# Mutations in a nanobody modelled against an EthD domain-containing protein

The target was an EthD domain-containing protein from Actinomycetota.

Target sequence: MPQARLSVFYPAGADETFDHDYYRDVHIPLCEKLWKPADVRVDRGASGPHVAAVHITFSSREALDTALASEATAQITGDVKNYTTIVPVLQISDVVV

Starting nanobody, numbered sequentially along the chain: EVQVVESGGGLVQPGGSLRLSCAASGFSRSIGQFNIGWYRQAPGNQHERVAIITFYGYTQYPDSVKGRFTISRDNAKNTGYLQMNSLKSEDTAVYYCAAELFFSPDRDYWGQGTQVTVSS

Predicted starting complex, target first:
Amino acid sequence: MPQARLSVFYPAGADETFDHDYYRDVHIPLCEKLWKPADVRVDRGASGPHVAAVHITFSSREALDTALASEATAQITGDVKNYTTIVPVLQISDVVV
Amino acid sequence: EVQVVESGGGLVQPGGSLRLSCAASGFSRSIGQFNIGWYRQAPGNQHERVAIITFYGYTQYPDSVKGRFTISRDNAKNTGYLQMNSLKSEDTAVYYCAAELFFSPDRDYWGQGTQVTVSS
């Protein structure tokens, strides 16, 4: 069964803020602890439209769906206001390679 | 700003069917970034959620409508749907669609409602 990935992109905006230290040191560890994904890769934007992104890989689509539907999700999504004003863009993907 | 508009309500006899639509507009992103919920309110009652479909495709229904109502979405058309079959008089209500943000608490977008009346 292919792995599945949730990608979260944070577009740059003129009056938007993003706290990279909180994201790396608080929010991402919360996601790892509560969702228990197979892999997490966090990007700080260097060039392009996004100031940050994360790619959270689960062992299957079912594992991804179960994690997103869990009670932990309310705590994780509720933490977003603590590090950014940006409304992120979400992508769910099957991992091909 | 995302706006949602319901349509498809009307008068139908018991045992009949209706298909409600929830059209989104004014947002640069696909409605696929949102969970879509259908709610209803009869006079004197609180809102009751009758269906939800998450942005990742999970659906849930309360026992009162399970097996009779089906929620779906067409993200390319920025539209959600509620198929209501085997309608009963107790399904009479104003039906509301909500587009619910996954990552931003309390940023829900609600329609104005569409009346469904199930009567002989």

All structures and effects on binding were computed rather than measured, and are best read as plausible estimates.

## Phenylalanine 55 to tyrosine

In the starting binder, Phe55 of CDR2 lay against target Leu68, Leu90 and Ile92. Its mutation to tyrosine was strongly disfavored by the calculation, and no reliable binding geometry emerged. The added hydroxyl was probably ill suited to these nonpolar neighbours.

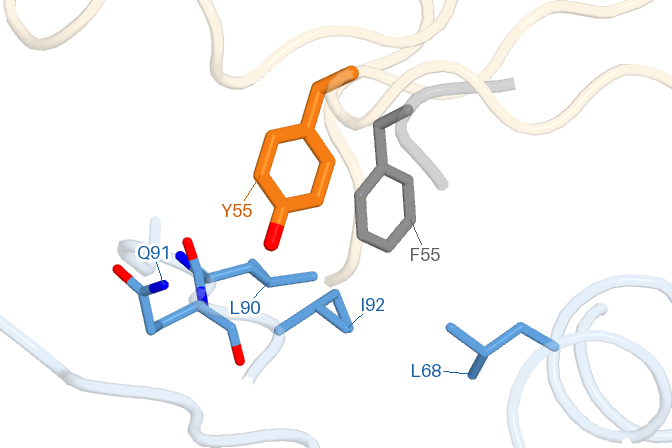
Phenylalanine 55 (gray) to tyrosine (orange), with target Leu68, Leu90, Gln91 and Ile92 in blue. These views use one predicted model apiece and draw its polar contacts as dashes; the description keeps to bonds found in a majority of the models.

## Tyrosine 56 to methionine

Tyr56 in CDR2 touched target Asp65, Leu68 and Ile92, hydrogen-bonded to the Leu68 and Ala69 backbones, and bonded through its own backbone to Arg61. With methionine, the modelled interaction got weaker. The binder could not be placed with confidence, suggesting that a flexible thioether was a poor substitute for the ring and hydroxyl.

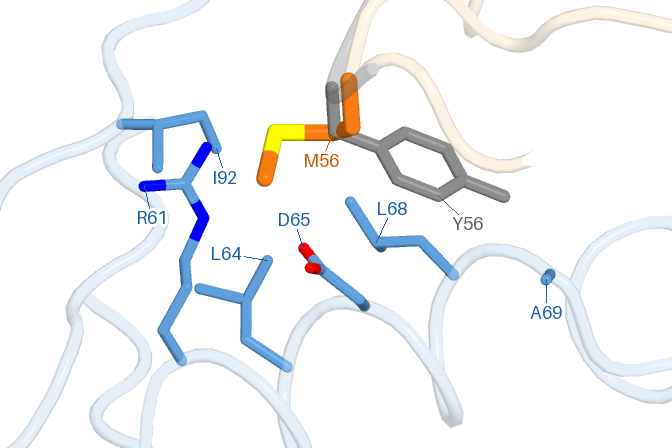
Tyrosine 56 to methionine, with target Arg61, Asp65, Leu68, Ala69 and Ile92.

## Phenylalanine 103 to leucine

Phe103 in CDR3 rested on target Pro88 and Leu90. The leucine variant was predicted to bind far better and became the best design so far. In a shifted pose, Leu103 met target Trp35 and hydrogen-bonded through its backbone to Thr77. Binder Arg49 and Tyr56 gained hydrogen bonds to target Ala69 and Asp65, respectively, while binder Arg29 and Gln33 lost theirs. The smaller side chain may have let the loop settle against the target's helices.

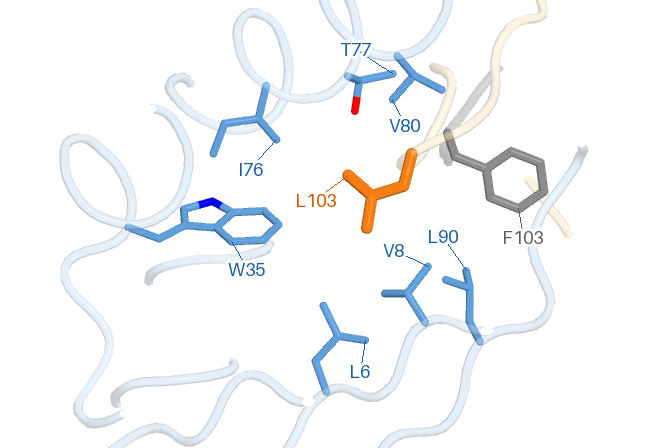
Phenylalanine 103 to leucine, with target Leu6, Val8, Trp35, Thr77 and Leu90.

## Tyrosine 58 to phenylalanine

Tyr58 in CDR2 lay across target Asp65 and Ala69. Mutation to phenylalanine left the modelled interaction essentially unchanged, and tyrosine was retained. The new ring touched the same residues, so the hydroxyl appeared dispensable.

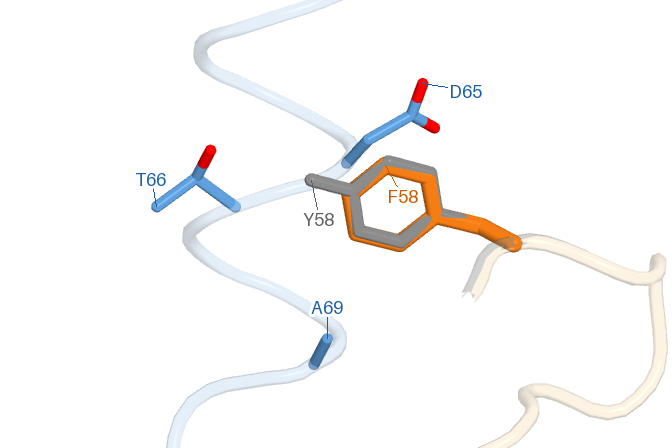
Tyrosine 58 to phenylalanine, with target Asp65, Thr66 and Ala69.

## Glutamine 60 to glutamate

Gln60 in CDR2 contacted target Ala69. With glutamate, the modelled interface deteriorated sharply. Glu60 found no lasting partner, the binder moved, and the hydrogen bonds to target Ala69 and Asp65 disappeared. A negative charge may have been costly beside a helix that already carried Asp65 and Glu71.

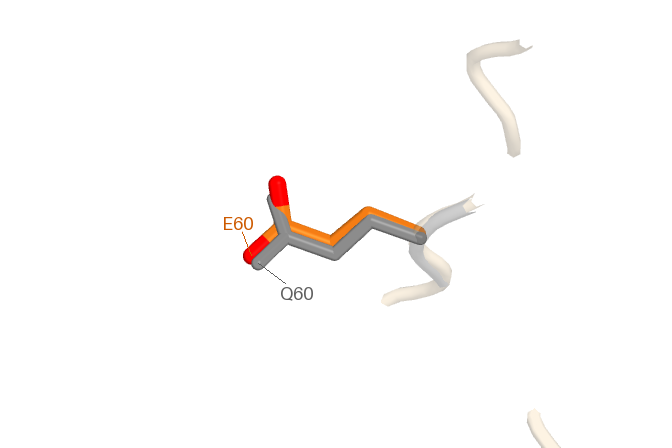
Glutamine 60 to glutamate, with the earlier binder overlaid on the new pose and no target residue close enough to draw.

## Serine 104 to leucine

Ser104 in CDR3 only grazed target Thr77, Val80, Val87 and Pro88. The leucine variant was predicted to bind worse. Leu104 sat more firmly against Val80, Val87 and Pro88, but the pose changed: binder Arg29 gained hydrogen bonds to the target backbone, while those to target Ala69 and Asp65 were lost. Better local packing apparently came at the expense of the helix contacts.

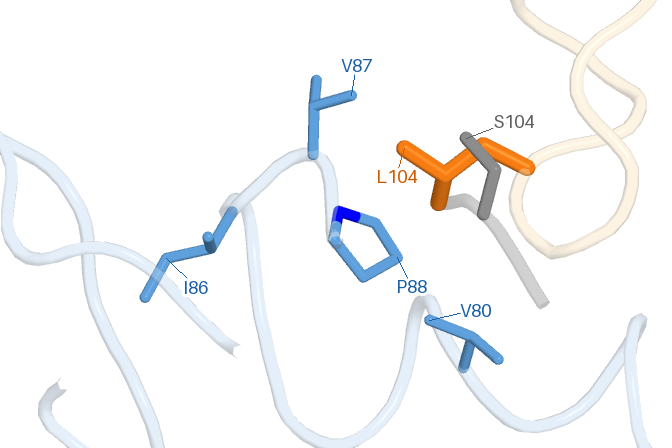
Serine 104 to leucine, with target Val80, Ile86, Val87 and Pro88.

## Glutamate 100 to phenylalanine

Glu100 in CDR3 had no persistent contact with the target. The calculation strongly favored phenylalanine, which was carried forward alongside Leu103. Phe100 had no persistent contact either, and binder Thr54 and Phe102 lost some packing, so the contacts did not explain the gain. Removing a charge near a largely nonpolar interface was one possible cause.

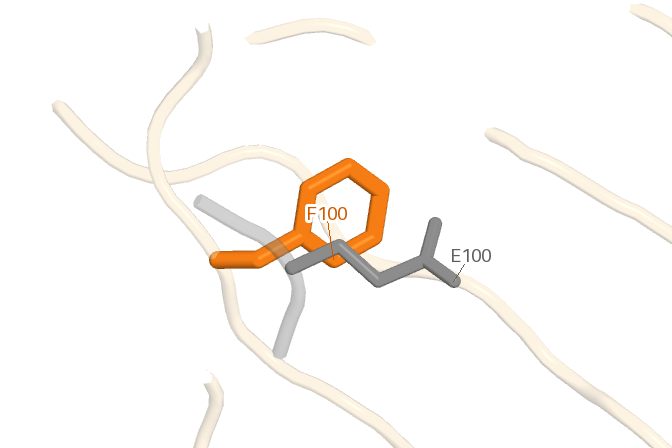
Glutamate 100 to phenylalanine, with no target residue near enough to show.

## Arginine 29 to phenylalanine

Arg29 in CDR1 by now only brushed target Val87. With phenylalanine there, the modelled interaction became much weaker. The ring made no stable target contact, and binder Pro105 lost its packing against Val87, although other contacts formed. This peripheral site may have suited a charged, solvated side chain better.

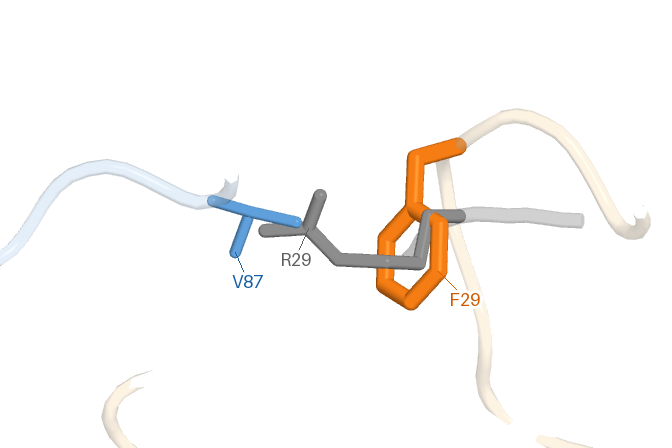
Arginine 29 to phenylalanine near target Val87, with the earlier binder overlaid on the new pose.

## Tyrosine 58 to isoleucine

Binder Tyr58, still against target Asp65 and Ala69, was mutated to isoleucine. This variant was predicted to bind far worse, and its placement on the target was uncertain. Since phenylalanine had been tolerated, the likely problem was replacing a flat ring with a shorter, branched group.

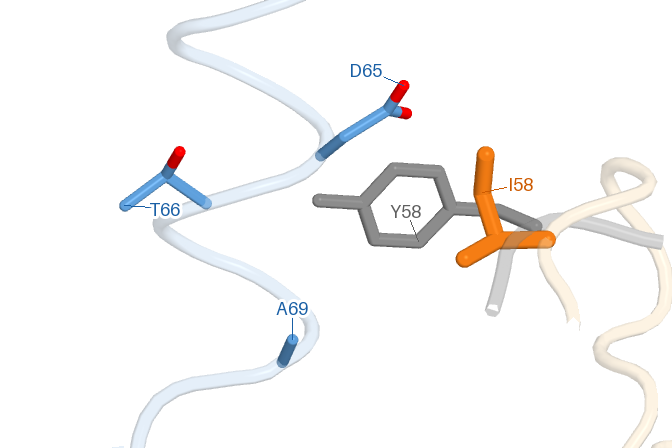
Tyrosine 58 to isoleucine, with target Asp65, Thr66 and Ala69.

## Arginine 29 to leucine

Leucine replaced binder Arg29, which lightly touched target Val87. The mutation was heavily disfavored by the calculation. Leu29 only skimmed Val87 and Val89, and binder Pro105 lost contact with target Ile86 and Val87. Both hydrophobic replacements thus loosened Pro105, suggesting that arginine indirectly helped position CDR3.

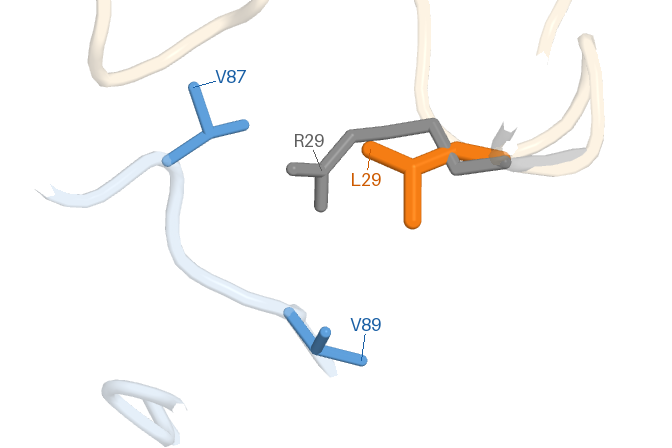
Arginine 29 to leucine near target Val87 and Val89, with the earlier binder overlaid on the new pose.

## Tyrosine 56 to tryptophan

In the best design so far, Tyr56 hydrogen-bonded to target Asp65 and lay against Asp65, Leu68 and Ile92. The modelled interface deteriorated markedly with tryptophan. Trp56 still bonded to Asp65 and added a backbone bond to Arg61, but binder Arg49 and Leu103 lost their hydrogen bonds, and Gln60 left target Ala69. Accommodating the larger ring probably disturbed the fit elsewhere.

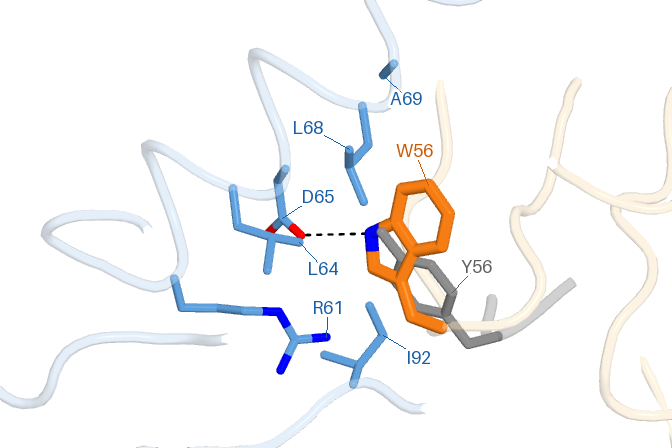
Tyrosine 56 to tryptophan, with target Arg61, Asp65, Leu68 and Ile92.

## Tyrosine 58 to arginine

Arginine was placed at binder position 58, where tyrosine covered target Asp65 and Ala69. Predicted binding was far worse. Despite its positive charge, Arg58 touched only Ala69, and the binder shifted, losing its hydrogen bonds to both residues. The chance of a salt bridge apparently could not replace the ring's packing.

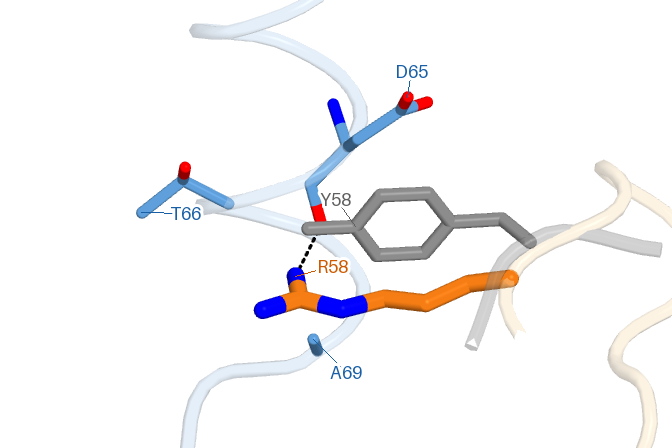
Tyrosine 58 to arginine, with target Asp65, Thr66 and Ala69.

## Tyrosine 58 to valine

The same binder tyrosine, over target Asp65 and Ala69, was mutated to valine. The modelled interaction weakened greatly. Val58 kept no consistent contact and was probably too short to reach the helix, again pointing to a need for an aromatic ring.

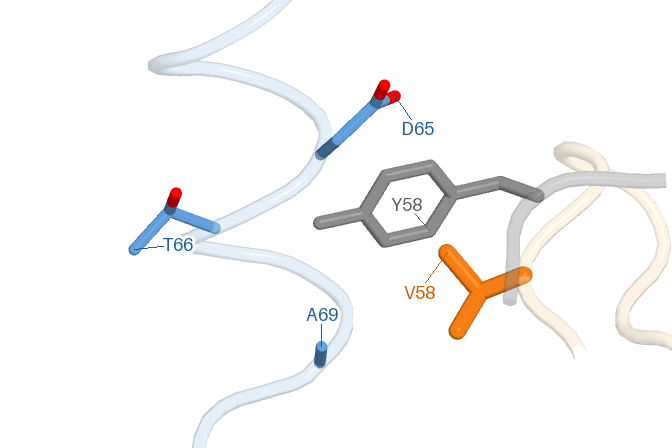
Tyrosine 58 to valine, with target Asp65, Thr66 and Ala69.

## Leucine 101 to tryptophan

Leu101 in CDR3 made marginal contact with target Thr77 and Val87. The calculation strongly disfavored tryptophan here. Trp101 pressed against Val87 and binder Phe102 gained packing, but binder Tyr56 lost its packing against target Asp65. The bulky ring may have strained the overall fit, though the contacts gave no clear explanation.

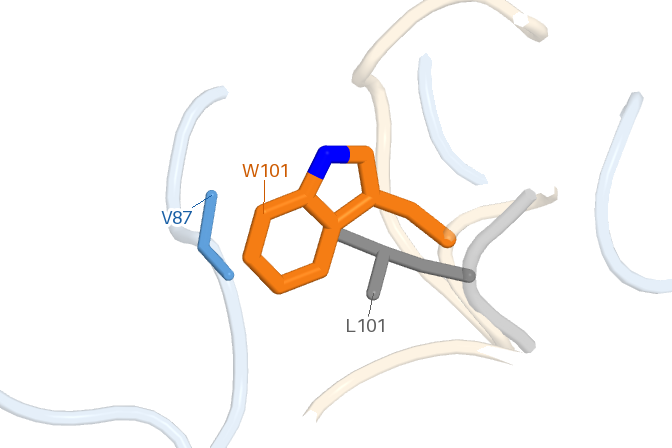
Leucine 101 to tryptophan, with target Val87.

## Asparagine 35 to phenylalanine

Asn35 in the binder's CDR1 had no regular partner on the target. With phenylalanine the modelled interface improved, and the mutation joined Phe100 and Leu103 in the best design so far. Phe35 reached target Leu68, which binder Tyr56 released. Binder Arg49, Thr54 and Phe100 also gained packing against target Glu71, Ala69 and Thr73, respectively. The ring likely filled a nonpolar gap that the short amide had left open.

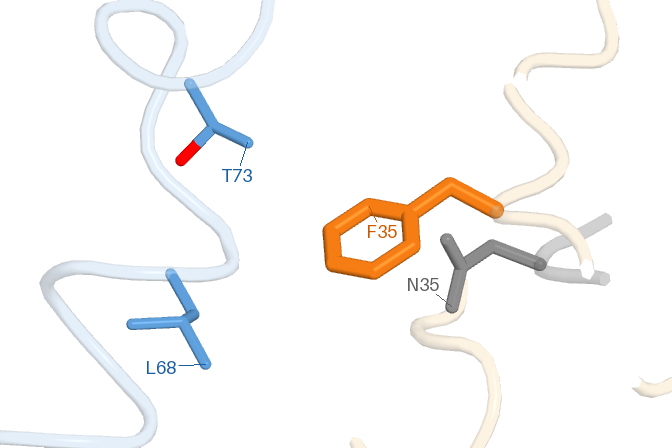
Asparagine 35 to phenylalanine, with target Leu68 and Thr73.

## Proline 105 to leucine

Pro105 in CDR3 nestled where a target helix ran into a loop, touching Val80, Lys81, Thr85, Ile86 and Val87. The leucine variant was predicted to bind much worse. Leu105 lost Ile86 and Val87, while binder Phe100 and Leu103 parted from target Thr77 and Trp35, respectively. Proline's compact, rigid ring probably both fitted this site and held CDR3 in shape.

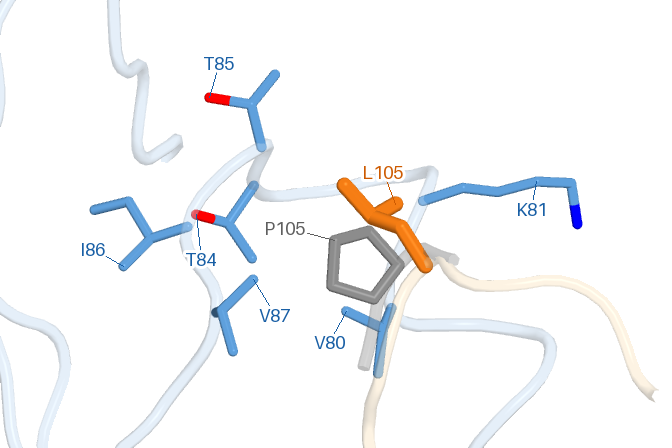
Proline 105 to leucine, with target Val80, Lys81 and Thr84 through Val87.

## Leucine 103 to histidine

Binder Leu103 sat against target Val8 and Trp35, with its backbone hydrogen-bonded to Thr77. Histidine made the modelled interaction far weaker. His103 lay on target Val87 and Pro88 instead, recalling the original phenylalanine, and binder Phe100 lost its helix contacts. The hydrophobic site by Trp35 seemed to suit an aliphatic side chain better than either ring.

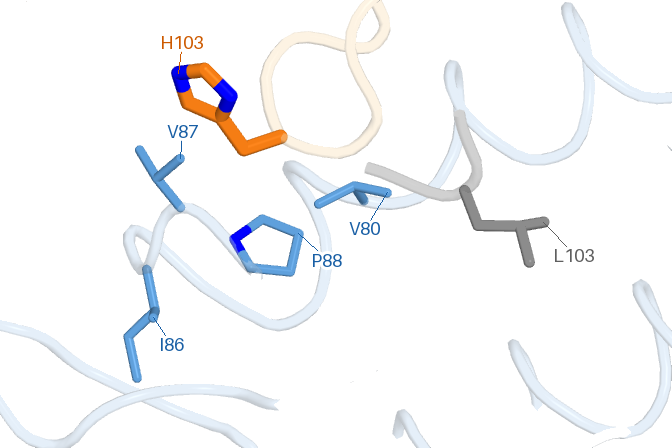
Leucine 103 to histidine near target Val80, Ile86, Val87 and Pro88, with the earlier binder overlaid on the new pose.

## Leucine 101 to histidine

Binder Leu101, in glancing contact with target Thr77 and Val87, was mutated to histidine. The modelled interface deteriorated severely. His101 met Pro88 in an altered pose, and binder Arg49 and Ile52 lost their hold on target Ala69. Together with the tryptophan variant, this suggested that leucine supported a loop arrangement that rings disturbed.

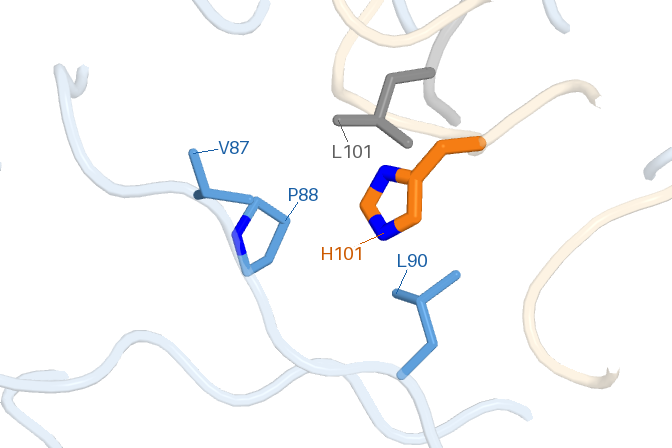
Leucine 101 to histidine, with target Val87, Pro88 and Leu90.

## The resulting design and the target's preferences

The best design overall combined phenylalanine 103 to leucine, glutamate 100 to phenylalanine and asparagine 35 to phenylalanine. It was predicted to bind far better than the starting nanobody, with a confidently modelled interface.

Final sequence: EVQVVESGGGLVQPGGSLRLSCAASGFSRSIGQFFIGWYRQAPGNQHERVAIITFYGYTQYPDSVKGRFTISRDNAKNTGYLQMNSLKSEDTAVYYCAAFLFLSPDRDYWGQGTQVTVSS

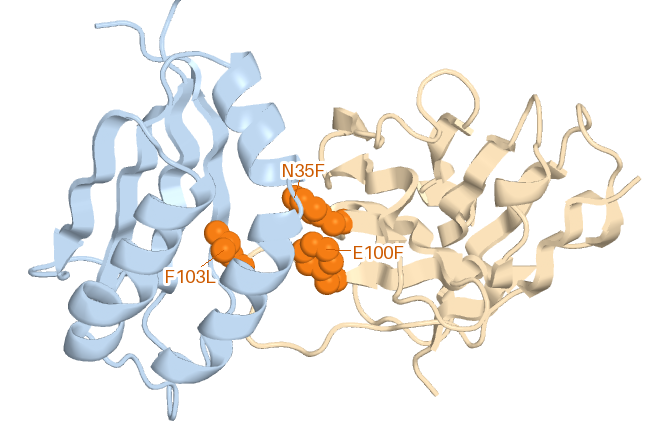
The final complex, with the target pale blue, the binder pale orange and the mutated side chains as orange spheres.

The predictions favored a hydrophobic CDR3: aliphatic Leu103 against target Val8 and Trp35, aromatic Phe100 over Thr73 and Thr77, and rigid Pro105 at the helix-loop junction. Binder Phe102, never mutated, bridged target Leu6, Trp35, Leu68, Thr73 and Leu90.

Around the target helix bearing Asp65, Leu68 and Ala69, they favored aromatic binder residues: Phe35 on Leu68, Tyr56 hydrogen-bonded to Asp65, tyrosine or phenylalanine at 58, and a hydroxyl-free Phe55 on nearby Leu90. Neutral Gln60 and framework Arg49 on the binder engaged target Ala69, and several disfavored variants lost the Arg49 hydrogen bond.

The calculation argued against a negative charge at binder position 60, nonaromatic residues at 56 or 58, added bulk at 56, 104 or 105, rings at 101 or 103, and hydrophobic residues at 29. Even positions with little direct contact were sensitive, so the predictions favored added hydrophobic surface only where it preserved the fit of the whole interface.